Target, a bacterial Cupin 2 conserved barrel domain-containing protein: MKTATLNDMVKGWFVGNFTPTLLATNDVEVAVKEYLKGDSEGRHYHKIATEITVVVSGRVKMNGLEYSKGDIIVIEPGESTDFEALENTVCTVVKFPGANNDKYLGELNK

Starting design, an 80-residue minibinder: SMRNAFNYLERYVDREMKSLQRFAERIGESEQAAQKEDDRREQQMMQQVRAMAQEMAAGFSPEERQFFMGMIDKLLNAGT

Predicted structure:
């Protein structure tokens, strides 16, 4: 049995091909992210990975729409998203497949 | 300590990423040239952070240094 705490992980990422990790793999990346009210991420997209976000608690705004506990948001490769925590929020994030250097600012150009 | 050094660099990266994002939005550019300039600015920031991390880790044991640089690599590359 192996244990760790989320606070020791980089940005809540605990499975994937990075350091630290509890399971090294390129197949998937998994995080639990804790946000304070007002925390935000600007427009960005991935070229390889599909990103799935589950709102475990709290309330967020993504791409102009509000989501709360139990909502699941899937962002496809090439689809830009932003993020704002409207209250203290916990999310689970899954990226499939795992991919380093796959985050790009702004919108995908044609 | 390694934790304190990482926390400093994490806050630094977070502030720099917000600045890069605000710059890109003010230019309003979807054109190819503006995207390449944003990519270059981001790479320069990442390289600077790696250099700062190496300097801060100078007194670490080899094992601690390797672990620390791995955390910095994830911070810069995480698809955060």
């Amino acid at each position: 049995m192996k244990t760790a705490t989320l606070n020791d992980m980089v940005k809540g990422w605990f499975v994937g091909n990075f350091t630290p990790t509890l399971l090294a793999t390129n197949d998937v990346e998994v995080a639990v992210k804790e946000y304070l009210k007002g925390d935000s991420e600007g427009r960005h997209y991935h070229k390889i990975a599909t990103e799935i976000t589950v709102v475990v608690s709290g309330r967020v705004k993504m791409n102009g729409l509000e989501y709360s506990k139990g909502d699941i948001i899937v962002i496809e490769p090439g689809e830009s998203t932003d993020f704002e925590a409207l209250e203290n929020t916990v999310c689970t994030v899954v990226k499939f497949p795992g991919a380093n250097n796959d985050k790009y600012l702004g919108e995908l150009n044609k | 300590s390694m934790r304190n050094a990482f926390n400093y660099l994490e806050r630094y990266v977070d502030r720099e990423m917000k600045s890069l994002q605000r710059f890109a939005e003010r230019i309003g550019e979807s054109e190819q040239a503006a995207q390449k300039e944003d990519d270059r600015r981001e790479q320069q920031m990442m390289q600077q952070v790696r250099a700062m991390a190496q300097e801060m880790a100078a007194g670490f044991s080899p094992e601690e240094r390797q672990f620390f640089m791995g955390m910095i690599d994830k911070l810069l590359n995480a698809g955060t």

The site took in the target's N-terminal stretch from D8 to P20, strand and loop residues between E29 and Y45, and the C-terminal stretch from N100 to N109. The three-helix starting binder could not be placed on the target with confidence. All structures and outcomes here were computed, with no affinity ever measured. Each candidate was compared with the baseline, the best binder up to that point, and only improvements were carried forward.

## Candidate 1: D38→I

The D38→I change seemed to help predicted binding and was kept. The binder now took a defined position, with I38 on helix 2 resting against target L105. An aspartate is costly to bury beside a leucine, so the hydrophobic isoleucine probably suited this surface better.

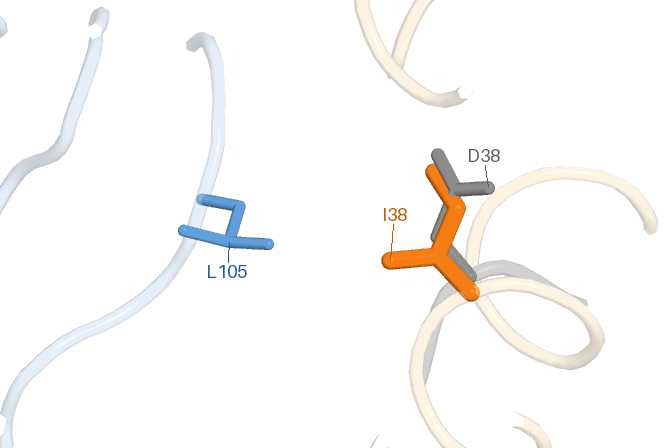
D38→I beside target L105, with the old side chain in gray, the new one in orange and the target in blue. In every panel, a dashed line is a polar contact in that particular model; the description keeps to bonds found in a majority of the models.

## Candidate 2: Q32→E

Predicted effect of Q32→E: affinity-enhancing, so it joined the baseline. Neither side chain at this helix 2 position held a stable contact with the target. Elsewhere, binder N77 gained hydrogen bonds to target N100 and the N101 backbone, while binder Q21 left target L105. The local contacts did not explain the gain.

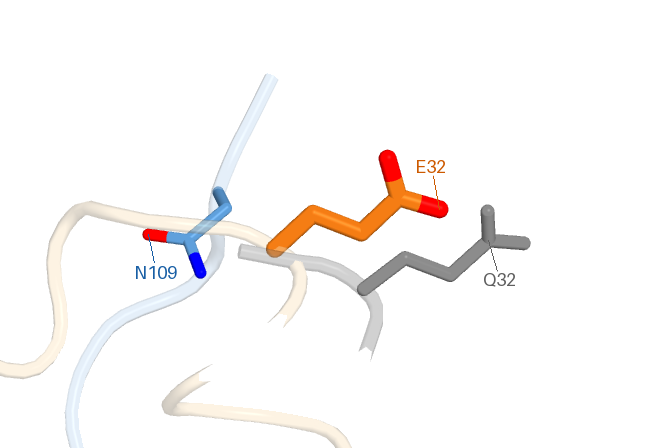
Q32→E, shown with target N109.

## Candidate 3: T80→I

The model suggested that T80→I left affinity about where it was. Both threonine and isoleucine at the binder's C-terminus only grazed target K103, so the added hydrophobic surface probably went unused. A salt bridge appeared between binder K74 and target E29 without evident benefit.

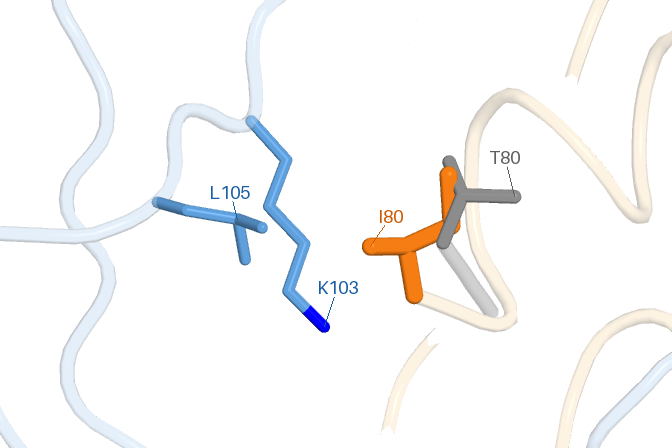
T80→I, shown with target K103 and L105.

## Candidate 4: N77→L

The N77→L change was predicted to be roughly neutral for binding. On helix 3, leucine still lay against target N100 and N101 but could not make asparagine's hydrogen bonds. Those bonds may have been worth little, as often happens where water competes for them.

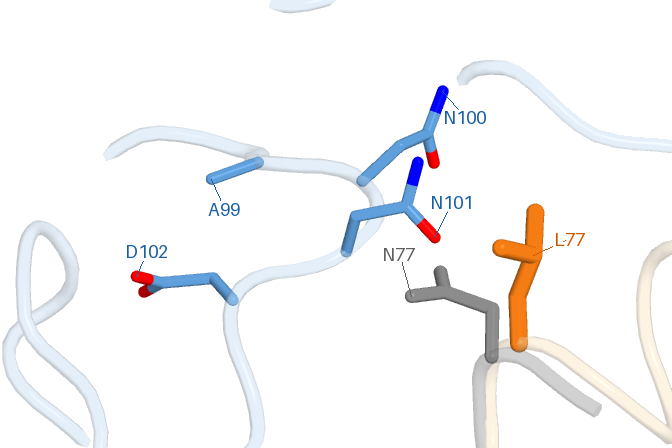
N77→L beside target residues A99 to D102.

## Candidate 5: R3→H and M17→Y

Together, R3→H and M17→Y seemed to do next to nothing for predicted binding. On helix 1, histidine gave up the salt bridge to target D8, while tyrosine took over methionine's contact with target L105. Either both changes were tolerated or their effects cancelled.

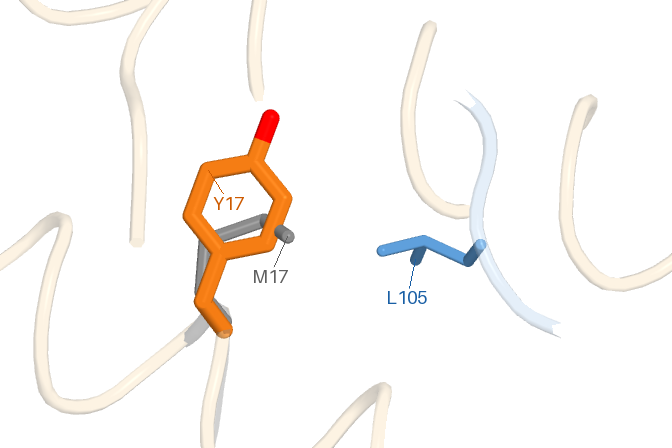
M17→Y beside target L105.

## Candidate 6: Q21→E and M71→R

Predicted effect of Q21→E with M71→R: affinity-reducing. On helix 1, E21 stayed against target G42 and added a hydrogen bond to its backbone, and binder K18 gained hydrogen bonds to target S40. On helix 3, R71 kept methionine's contact with target V10 and also reached P20. A charge among those nonpolar side chains may have cost more than the new bonds returned, though the changes were not separated.

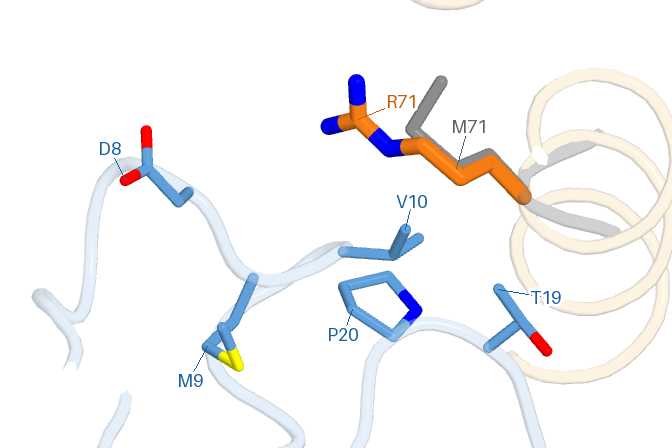
M71→R among target D8, M9, V10, T19 and P20.

## Candidate 7: Q21→E and T80→Q

The model suggested that Q21→E with T80→Q left affinity essentially unchanged. Binder E21 again bonded to the target G42 backbone, and Q80 met target K103 more fully than threonine had. Binder K18 bonded to target S40, but binder N77 lost its hydrogen bonds. Since E21 was tolerated here, M71→R became the likelier cause of the previous loss.

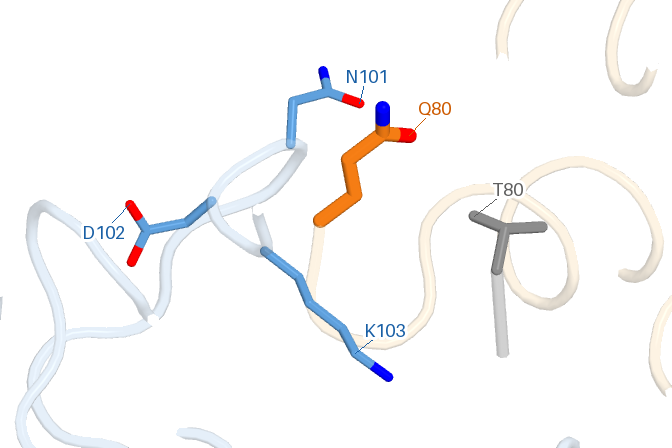
T80→Q near target N101, D102 and K103, with the old binder superimposed on the new pose.

## Candidate 8: S30→W and E42→Y

The S30→W and E42→Y changes were predicted to hurt binding. Tryptophan in the binder's loop lost serine's faint contact with target N109, while Y42 on helix 2 reached target L105, which glutamate had not. Binder K74 paired with target E29, but binder L75 left target V10 and binder N77 left target N100. Those helix 3 losses may have outweighed the gains.

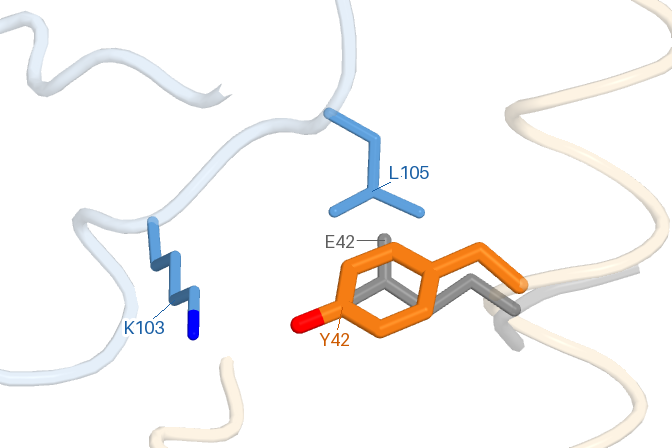
E42→Y, shown with target K103 and L105.

## Candidate 9: K74→V and N77→Y

K74→V with N77→Y seemed to hurt predicted binding severely. The binder could no longer be placed reliably. Its K74 had lain across target V10, W13 and F18, a reminder that much of lysine is hydrocarbon. Valine may have been too short for that patch, or tyrosine too bulky beside target N100 and N101.

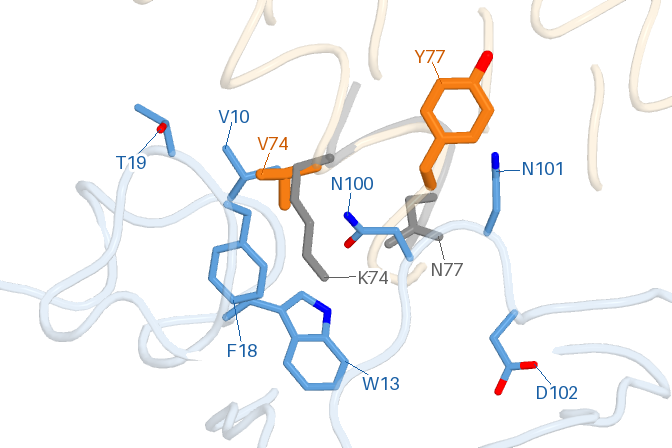
K74→V and N77→Y, shown with target V10, W13, F18, T19 and N100 to D102.

## Candidate 10: K74→R and T80→N

Predicted effect of K74→R with T80→N: about affinity-neutral. Arginine preserved the contacts with target V10, W13 and F18 and added a salt bridge to target E29, while N80, like threonine, only brushed target K103. This fitted the idea that reach at binder position 74 mattered more than an extra charge pair.

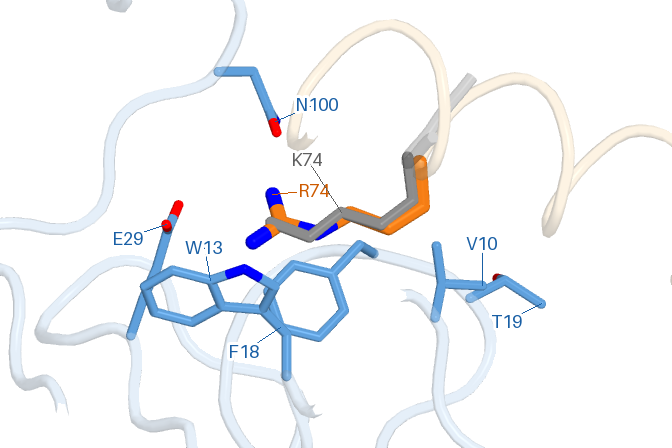
K74→R among target V10, W13, F18, T19, E29 and N100.

## Candidate 11: L75→W and N77→I

The model suggested that L75→W with N77→I left affinity far lower than before. No dependable binding arrangement remained. Binder L75 had sat against target V10, and binder N77 against target N100 and N101. Because leucine had been tolerated at 77, lost hydrogen bonds alone were an unlikely explanation. Tryptophan's bulk or isoleucine's branching near the helix backbone could have been responsible.

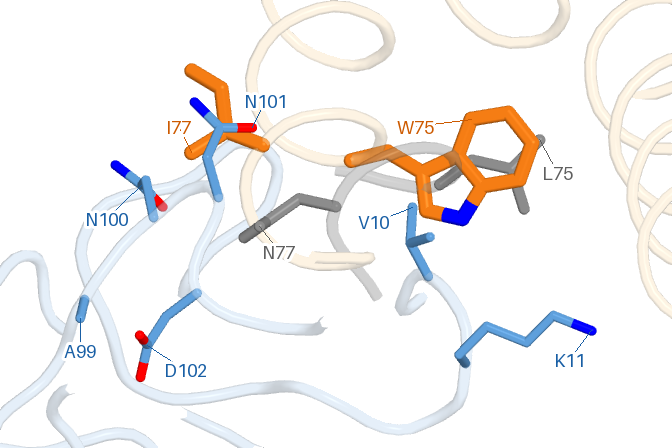
L75→W and N77→I overlaid on the earlier design's pose, with target V10, K11 and A99 to D102.

## Candidate 12: F67→S

The F67→S change was predicted to hurt binding. The phenylalanine on helix 3 had covered target T19 and P20, whereas serine scarcely reached T19. Aromatic rings stack well against proline, and a small polar group probably could not replace that buried surface.

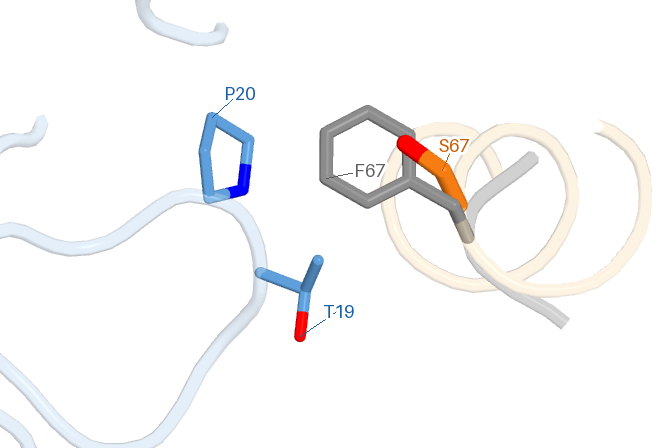
F67→S beside target T19 and P20.

## Candidate 13: M71→G

The M71→G change seemed to weaken modelled binding. Methionine had leaned on target V10, and without it the binder's placement became uncertain. Glycine removed the side chain and may also have loosened helix 3. Taken with the arginine candidate, this suggested a preference for nonpolar bulk here.

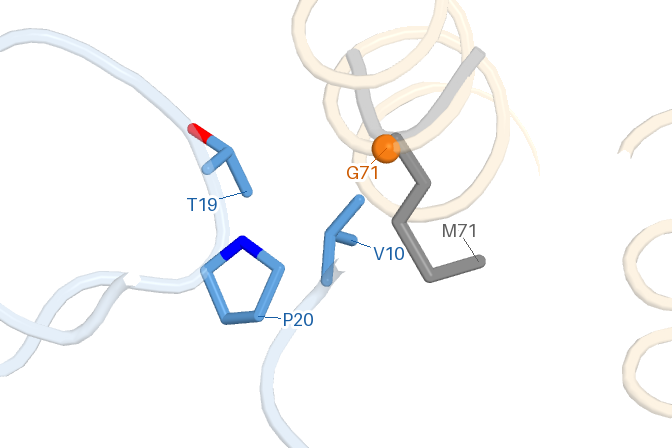
M71→G, shown with target V10, T19 and P20.

## Candidate 14: F6→Y and E29→S

Predicted effect of F6→Y with E29→S: affinity-enhancing, and both entered the baseline. On helix 1, tyrosine retained phenylalanine's contact with target V10. In the loop, binder E29 had touched target G106 and made a backbone hydrogen bond to target N109, whereas serine only skimmed N109. These contacts did not account for the gain, and neither change could be credited alone.

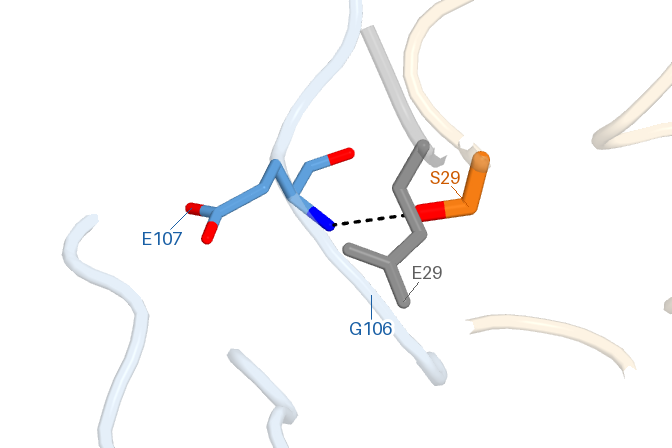
Binder E29→S, shown with target G106 and E107.

## Candidate 15: I38→E

The model suggested that I38→E left affinity lower than before. Glutamate lost isoleucine's contact with target L105 and found no lasting replacement. Both acidic residues had now fared worse than isoleucine here, supporting the inference that L105 needed a hydrophobic partner.

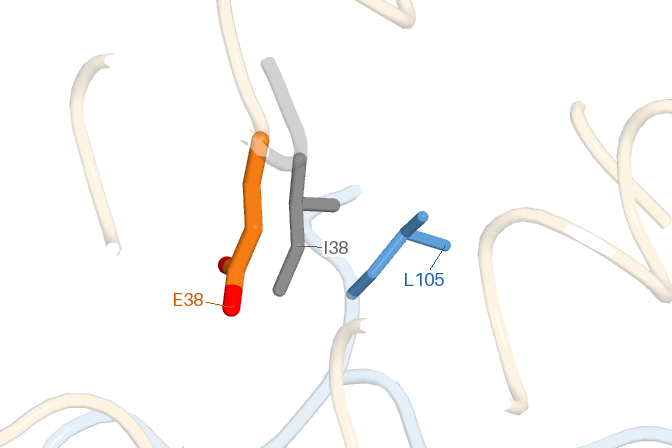
I38→E, shown with target L105.

## Candidate 16: Q21→D and A78→D

The Q21→D and A78→D changes were about neutral for computed binding. Binder position 21 stayed against target G42, and its hydrogen bond moved from the target's R43 backbone to that of G42. On helix 3, alanine had only grazed target K103, while D78 formed a salt bridge with target K95 but sat near the negative target E29. Attraction and repulsion may have cancelled. New contacts from binder L20 and Q35 to target L105 brought no net gain.

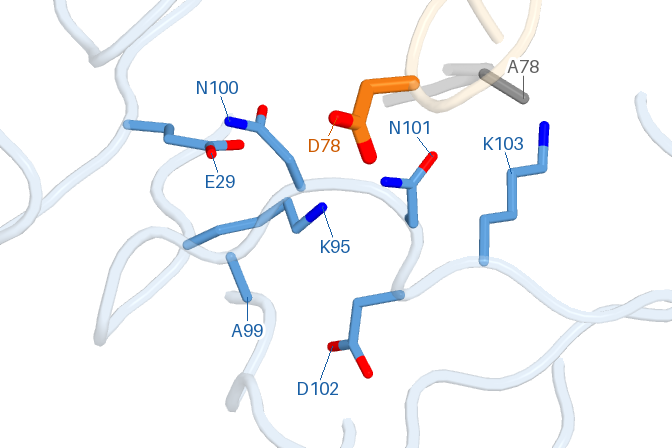
A78→D, shown with target E29, K95 and A99 to K103.

## Candidate 17: Q21→E and E31→S

Q21→E with E31→S seemed to help predicted binding, and both were kept. Binder E21 bonded to the backbone of target G42 instead of R43, and binder K18 again bonded to target S40. In the loop, S31 made a hydrogen bond from its own backbone to target N109, which glutamate had hardly reached. Earlier pairs containing Q21→E had not helped, so S31 or the updated baseline may have mattered, but neither change was isolated.

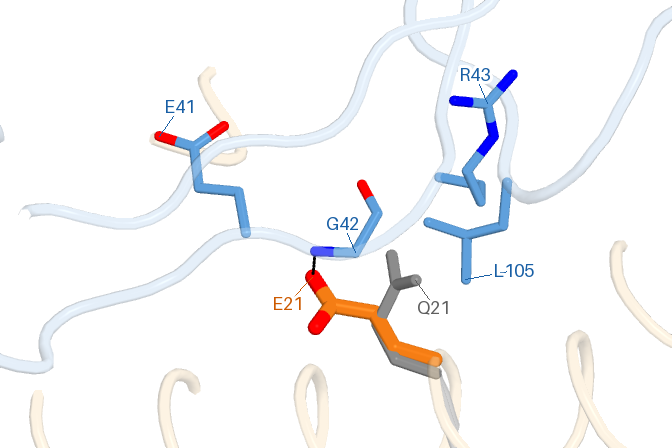
Q21→E, shown with target E41, G42, R43 and L105.

## The resulting design

The best design overall was candidate 17: SMRNAYNYLERYVDREMKSLERFAERIGSSSEAAQKEIDRREQQMMQQVRAMAQEMAAGFSPEERQFFMGMIDKLLNAGT

It carried F6→Y, Q21→E, E29→S, E31→S, Q32→E and D38→I, and was predicted to bind far better than the start, with a confidently modelled interface.

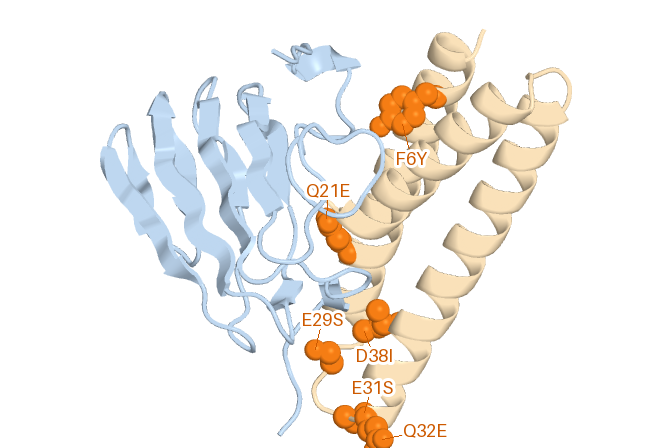
The whole final complex, with the target in pale blue, the binder in pale orange and side chains that differ from the start as orange spheres.

The predictions favored covering two nonpolar areas of the target. At target L105, they preferred a hydrophobic residue at binder position 38, with M17 alongside. On binder helix 3, they favored aromatic F67 over target T19 and P20, nonpolar M71 against target V10, and a long lysine or arginine at 74 across target V10, W13 and F18.

Polar contacts surrounded these areas in the best model: binder D14, K18, E21, S31 and N77 met target K11, S40, G42, N109 and N100, respectively. Extra salt bridges brought no clear benefit, while binder position 80 tolerated several side chains and 77 accepted leucine.

The predictions argued against acidic residues at binder position 38 and against stripping the side chains from 67 or 71. With less certainty, since these came in pairs, they also disfavored arginine at 71, W30 with Y42, and especially V74 with Y77 or W75 with I77.